# Designing a minibinder against a bacterial PIN-family toxin

The target, a putative PIN-family toxin of a toxin-antitoxin system: MRVERVVVDTNVLISAALRPKGPPRAVIDSIRTANGVLLFSNDSFNELQSRLLRAKFDRYVGREGRVLYLVQIKAVSEWVSITGAKLGCRDRDDDKILETALMGDADCLVTGDQDLLEMSSLSGIPILNPAAFLELHSPA

The starting minibinder, 72 residues long: QNYIYANYDEETADRMLMLAIQYHISEDDGDEEGLEDFGEYFEELEEAADEGDKELAEELHDATAEALEEYQ

The predicted pose of the binder on its target:
């Protein structure tokens, strides 16, 4: 499977920023190595930025390091226009992620959210956890 | 840089980070189940880190390992 256009859940992106190892960080590294793009709506990137820069994370990774991470994420990001359509999720943020994947023509959506993972796919777009994503994109 | 866990080996530090991150994510999401599952351990983890108590940190890691497996 060739994956060039990926939506990654905000919680996965936060975990990748704070854990120097583990599947979340490896997903981001894999996408960057493959010259892929991260798909965001304006709302989803603003959410990542506002949450990751909260002071409660200072004791895990310094603010300067979290700012650098956001710069690096933005450098491989592509913006997707969404309407804010209600797609039936209990969480409005899940609706936005799903719409971003649809409107951005995503090859894959990466999330740890069990409600989304139980869908398995959205209109042919696979919904994967970080480990499953890495299994499909393991470098030789 | 991981200020709070600098005195632990990489595997232990990663597991402590997983617990702390899941607690913070649960807090941000308003996930009551996650707050209940990880809240008590998070408080003990923060105390262990503040005191440099490596034995307690290892015990917390062992106690939560199965619960954290889902979150990888």

The target site combines basic residues (R19, K21, R51, R54, K56, R59) with nonpolar and aromatic ones (I14, L18, P20, F57, Y60) and polar N11 and S15. The binder meets it mainly through helix 1, with the N-terminal loop and helix 2 alongside.

All structures and changes in binding described here are computed predictions rather than measurements. Each mutant is built on and compared with the current lead, initially the starting design. Below, residues belong to the binder unless marked as the target's.

## L17F and M18Y

What do two aromatic rings in helix 1 do?

Prediction: L17F with M18Y is strongly deleterious. Both original residues rest against target R19, and L17 also meets target Y60. The mutant cannot be placed reliably, so contacts offer no explanation.

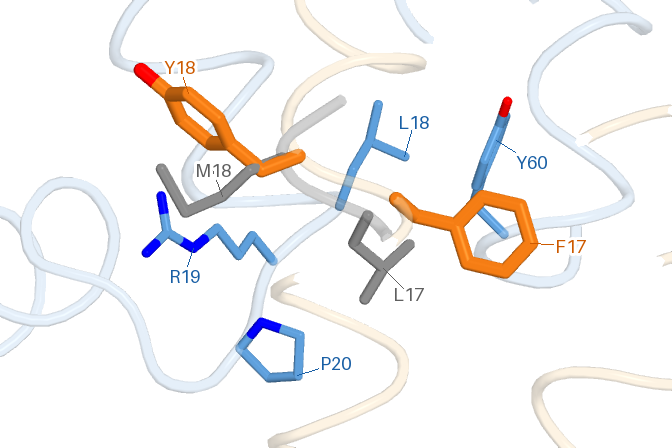
L17F and M18Y near target R19 and Y60, with old side chains gray, new ones orange and target residues blue. Here and below, any dashes link polar atoms that lie close in one sampled model; the discussion ignores those that don't recur across predictions.

## D14E, L17F and M18Y

What if a longer acid in helix 1 accompanies those rings?

Prediction: With D14E, L17F and M18Y, predicted affinity decreases sharply. D14 originally forms a salt bridge with target R19. Glutamate keeps the charge, but the modelled complex is too uncertain to show whether the bridge survives.

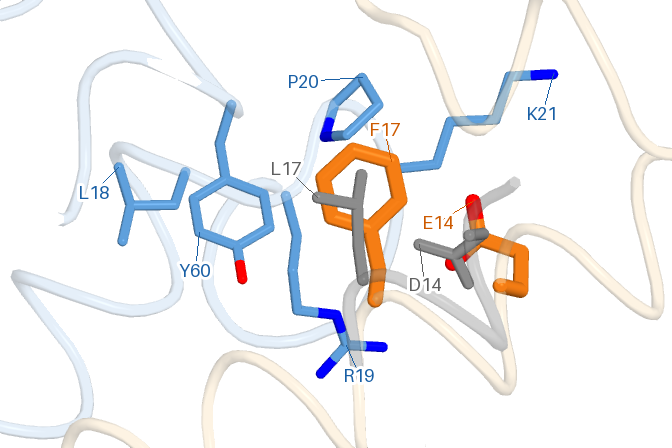
L17F and D14E beside target R19, K21 and Y60.

## F42L and E46Q

How does helix 2 respond to losing a ring and a charge?

Prediction: F42L plus E46Q is highly deleterious. F42 only grazes target Y60, whereas E46 hydrogen-bonds to it and pairs with target R59. Charge loss may contribute, though no dependable binding arrangement emerges.

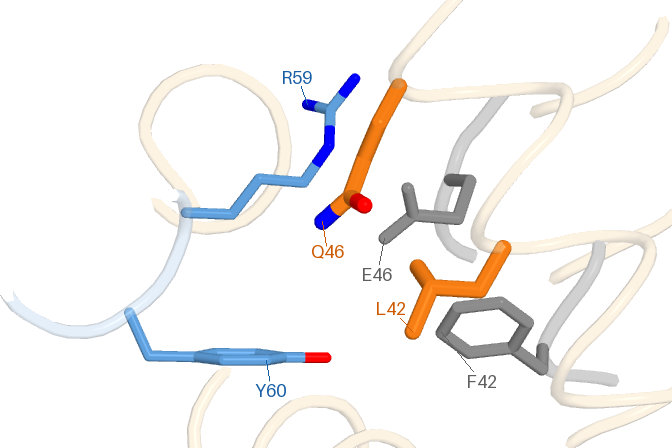
E46Q and F42L with target R59 and Y60.

## Y3H, M18Y and I21T

What follows from changing the N-terminal loop and helix 1 together?

Prediction: Y3H, M18Y and I21T increase predicted affinity, and this mutant becomes the current lead. Position 3 shifts from target R59 to target Y60, and Y18 lies against target R19 as methionine did. The smaller T21 keeps target S15 and L18 but loses target R19, while D29 loses its salt bridge to target R51. These contacts do not explain the gain, and no single mutation can be credited.

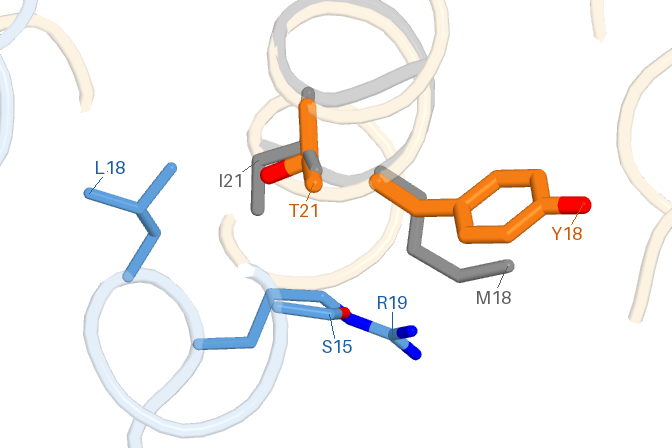
I21T and M18Y facing target S15, L18 and R19.

## I4Y, Y5F and I25H

How do two loop mutations fare alongside a histidine in helix 1?

Prediction: Together, I4Y, Y5F and I25H are deleterious. I25 simply touches target N11, whereas H25 adds hydrogen bonds to target N11 and S15 and reaches target I14. Position 5 stays peripheral. However, backbone hydrogen bonds vanish between position 4 and target R59 and between H24 and target K56, perhaps outweighing the additions.

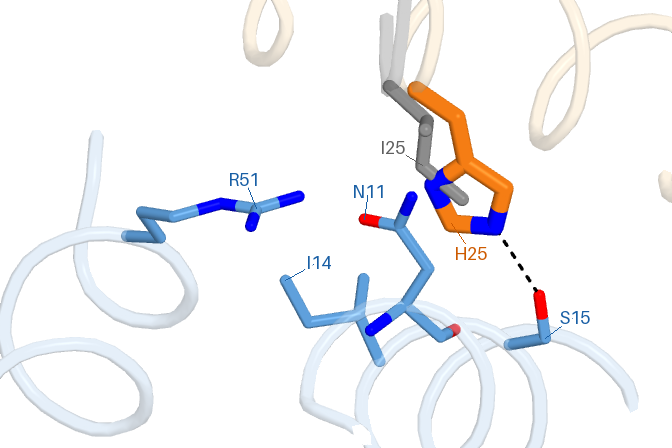
I25H among target N11, I14 and S15.

## E46Q

Does the charge at this helix 2 position matter?

Prediction: E46Q alone decreases predicted affinity. Glutamine still touches target R59 but loses the salt bridge, along with the hydrogen bond and packing to target Y60. Since the side chains are similar in size, the carboxylate probably makes the difference.

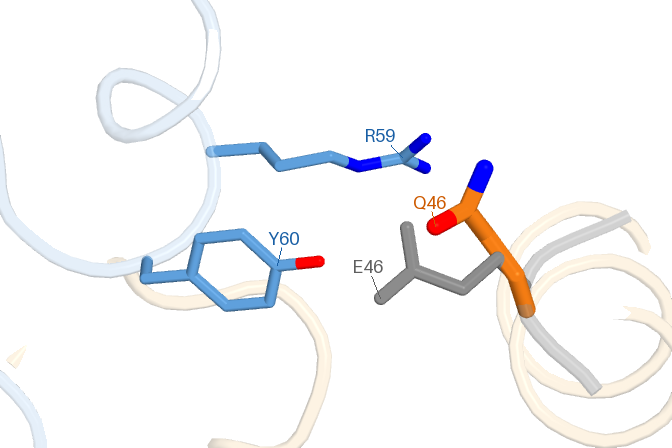
E46Q next to target R59 and Y60.

## D14W

What happens when tryptophan replaces an acid in helix 1?

Prediction: D14W is expected to be severely deleterious. It removes the charge that pairs with target R19 and adds considerable bulk. Either could be responsible, as the mutant's placement is unresolved.

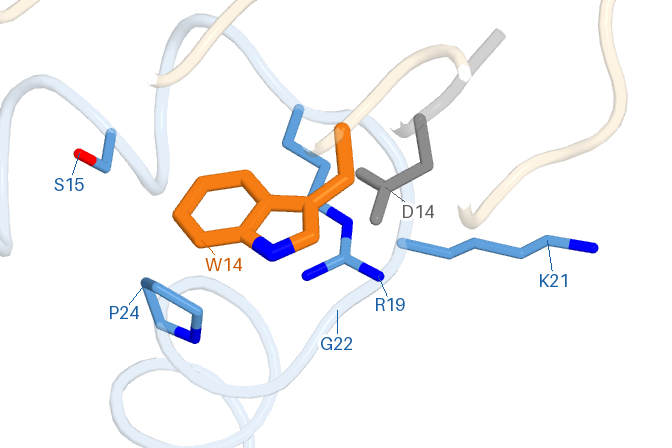
D14W near target S15, R19 and K21.

## H3F, Y18D and H24Y

What comes of replacing rings in the loop and helix 1?

Prediction: H3F, Y18D and H24Y bring a large decrease in predicted affinity. In the current lead, H3 touches target Y60 and Y18 touches target R19. H24 nestles among target K56, F57 and Y60, hydrogen-bonding to the lysine and tyrosine. Without a trustworthy mutant complex, the cause remains open.

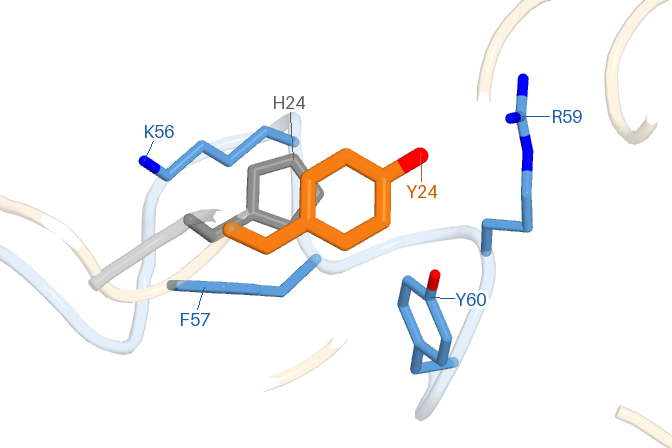
H24Y amid target K56, F57 and Y60.

## I25L and E58L

What do leucines in helices 1 and 3 change?

Prediction: I25L with E58L is beneficial, and both are carried forward. L25 retains the contact with target N11 and also reaches target I14, while Y5 settles against target Y60. Leucine's branching may suit this surface better. Position 58 has no lasting target contact before or after, but could contribute indirectly.

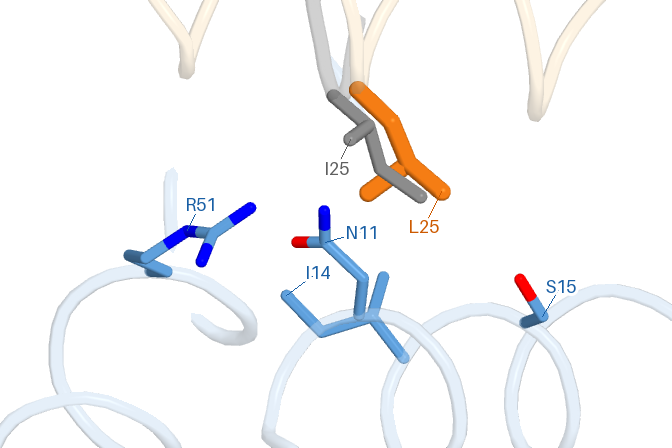
I25L beside target N11 and I14.

## T21L

How does a larger, nonpolar residue fare in the middle of helix 1?

Prediction: T21L increases predicted affinity and joins the current lead. Leucine keeps threonine's contacts with target S15 and L18 and extends to target R19. D14 also packs against that arginine, although H3 loosens from target Y60. Fuller nonpolar coverage plausibly explains the gain.

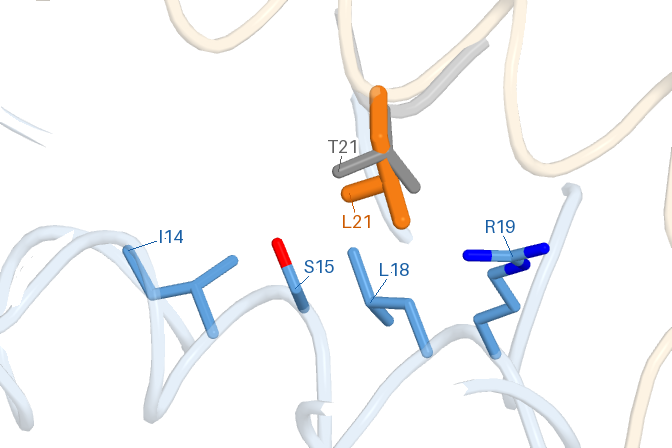
T21L with target I14, S15, L18 and R19.

## H3W and D28T

What if the loop gains bulk while helix 1 gives up an acid?

Prediction: The H3W and D28T pair is strongly deleterious. H3 only brushes the target, but D28 forms salt bridges with target R51, R54 and K56. Threonine cannot supply that charge, a likely cause, although the mutant's position is uncertain and H3W is not tested alone.

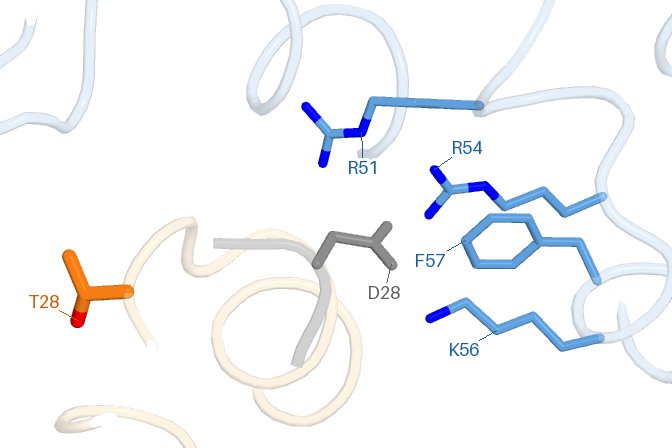
D28T near target R51, R54 and K56, with the mutant overlaid on the earlier design's pose.

## L17Y and F42L

What results from adding a ring to helix 1 and removing one from helix 2?

Prediction: Under L17Y and F42L, predicted affinity decreases greatly. Position 17 trades target R19 for target P20, stays against target Y60 and gains a hydrogen bond to its backbone. Position 42 remains marginal. Leaving the arginine may be costly, though F42L could also disturb the binder's own packing.

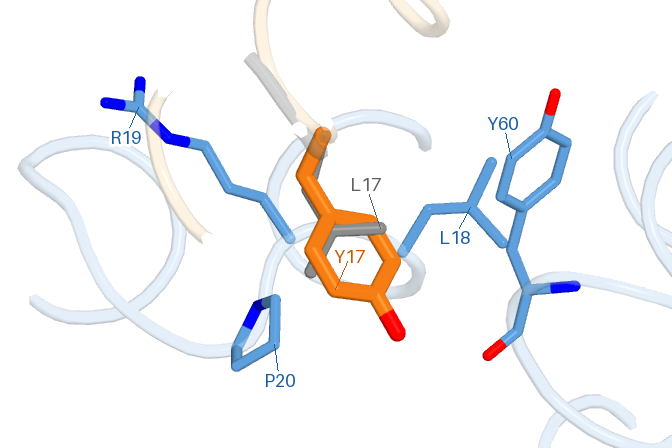
L17Y alongside target R19, P20 and Y60.

## D14E, L17F and E44Q

How do D14E and L17F behave in this lead, joined by E44Q in helix 2?

Prediction: The combination is highly deleterious. E14 preserves the salt bridge to target R19, and position 44 makes no persistent contact either way. Like tyrosine, F17 leaves target R19 for target P20, suggesting that rings fit this position poorly.

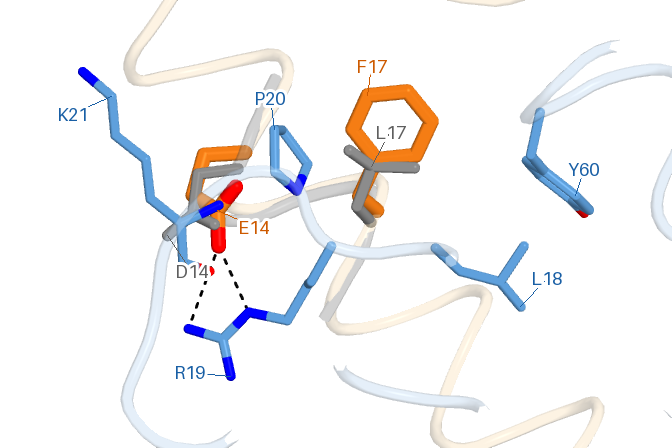
L17F and D14E near target R19, P20 and Y60.

## H3N, Y18Q and A49V

What happens when amides replace two rings and helix 2 gains a valine?

Prediction: H3N, Y18Q and A49V decrease predicted affinity. Position 3 still skims the target, and position 49 stays out of regular contact. Q18 keeps the packing against target R19 and adds a hydrogen bond, so the contacts leave the decrease unexplained.

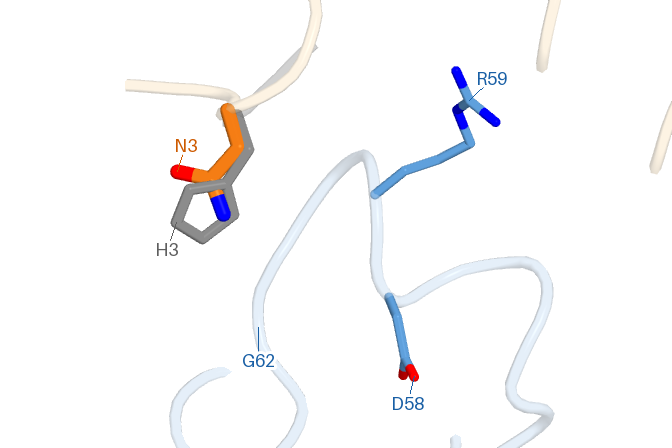
H3N near target D58, R59 and G62.

## N2P

What does proline do in the N-terminal loop?

Prediction: N2P is predicted to be severely deleterious. The backbone of N2 hydrogen-bonds to that of target Y60. Proline makes no lasting contact, although H3 regains its packing on that tyrosine. The loop's backbone arrangement may therefore matter.

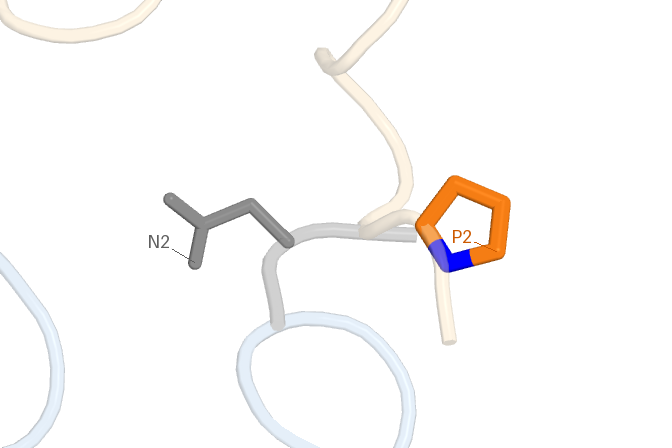
N2P, with the old binder overlaid on the new pose and no target residue close enough to draw.

## N2E, L21I and H24Y

How does an acid in the loop combine with two helix 1 mutations?

Prediction: Predicted affinity decreases steeply with N2E, L21I and H24Y. I21 keeps leucine's partners. Y24 still lies against target K56, F57 and Y60 but lacks histidine's hydrogen bonds. E2 loses the backbone bond to target Y60, so that loss is not peculiar to proline. Missing bonds at either position could contribute.

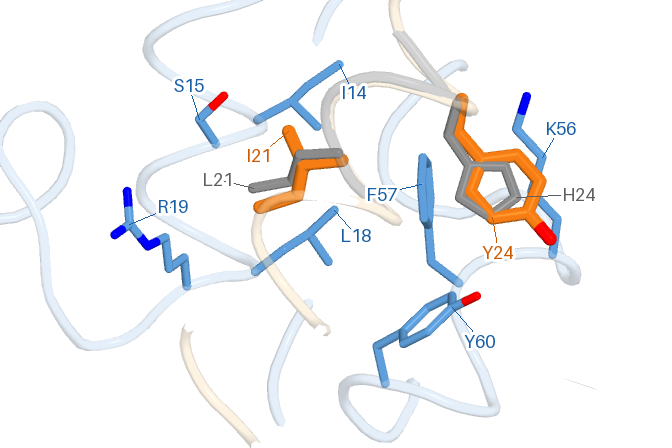
H24Y and L21I with target S15, L18, R19, K56, F57 and Y60.

## L21F, L25K and E46M

What is the effect of new side chains across helices 1 and 2?

Prediction: L21F, L25K and E46M are strongly deleterious together, and no reliable complex emerges. Phenylalanine may crowd leucine's place by target S15, L18 and R19. K25 puts a charge where leucine met target N11 and I14, and M46 cannot form the salt bridge to target R59.

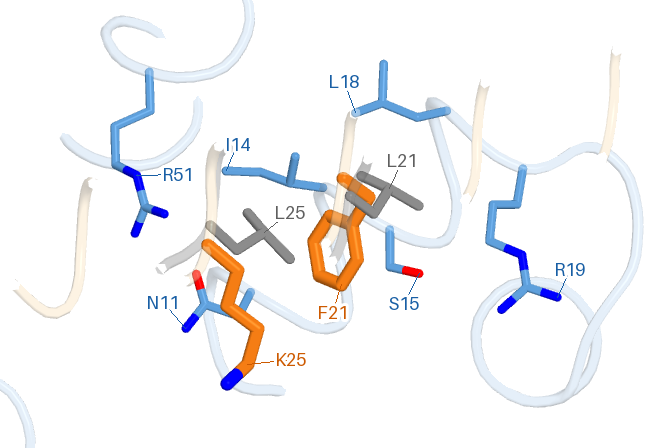
L21F and L25K facing target N11, I14, L18 and R19.

## A13Q, E32L and L35M

Do mutations outside the contact surface matter?

Prediction: A13Q, E32L and L35M are beneficial and enter the current lead. Neither position 13 in helix 1 nor loop positions 32 and 35 contact the target consistently, before or after. L21 now also reaches target I14, which hints at an indirect effect without establishing its source.

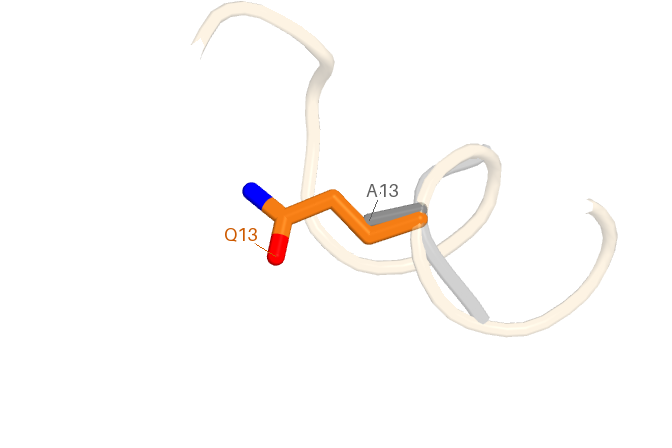
A13Q, with no target residue near enough to draw.

## The final design

The best design overall: QNHIYANYDEETQDRMLYLALQYHLSEDDGDLEGMEDFGEYFEELEEAADEGDKELALELHDATAEALEEYQ

It carries Y3H, A13Q, M18Y, I21L (by way of threonine), I25L, E32L, L35M and E58L. Its predicted binding is far better than the starting design's, and its interface is modelled with confidence.

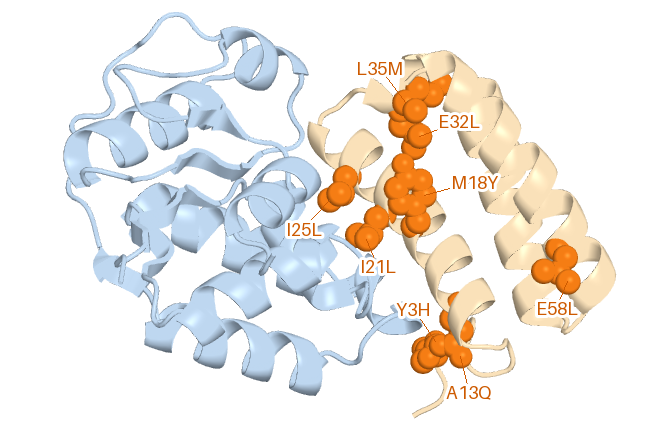
The final complex, with the target pale blue, the binder pale orange and side chains that differ from the start as orange spheres.

## What this target wants from a binder

The predictions favor an aliphatic face on helix 1: L17 against target R19 and Y60, L21 across target I14, S15, L18 and R19, and L25 against target N11 and I14. Y18 also covers target R19, while H24 combines packing with hydrogen bonds at target K56 and Y60.

Around this face, they favor acids opposite basic residues: D14 for target R19, D28 for target R51, R54 and K56, and E46 for target R59. Single mutations support D14 and E46, whereas the evidence for L17, H24, L25 and D28 comes from combinations. In the loop, the predictions favor keeping N2 and I4, whose replacements lose backbone hydrogen bonds.

The changes to avoid appear to be neutralizing those acids, placing rings at position 17 and putting tyrosine at position 24. An added hydrogen bond is not enough reason to keep a mutation, since several mutants gain one while predicted affinity decreases.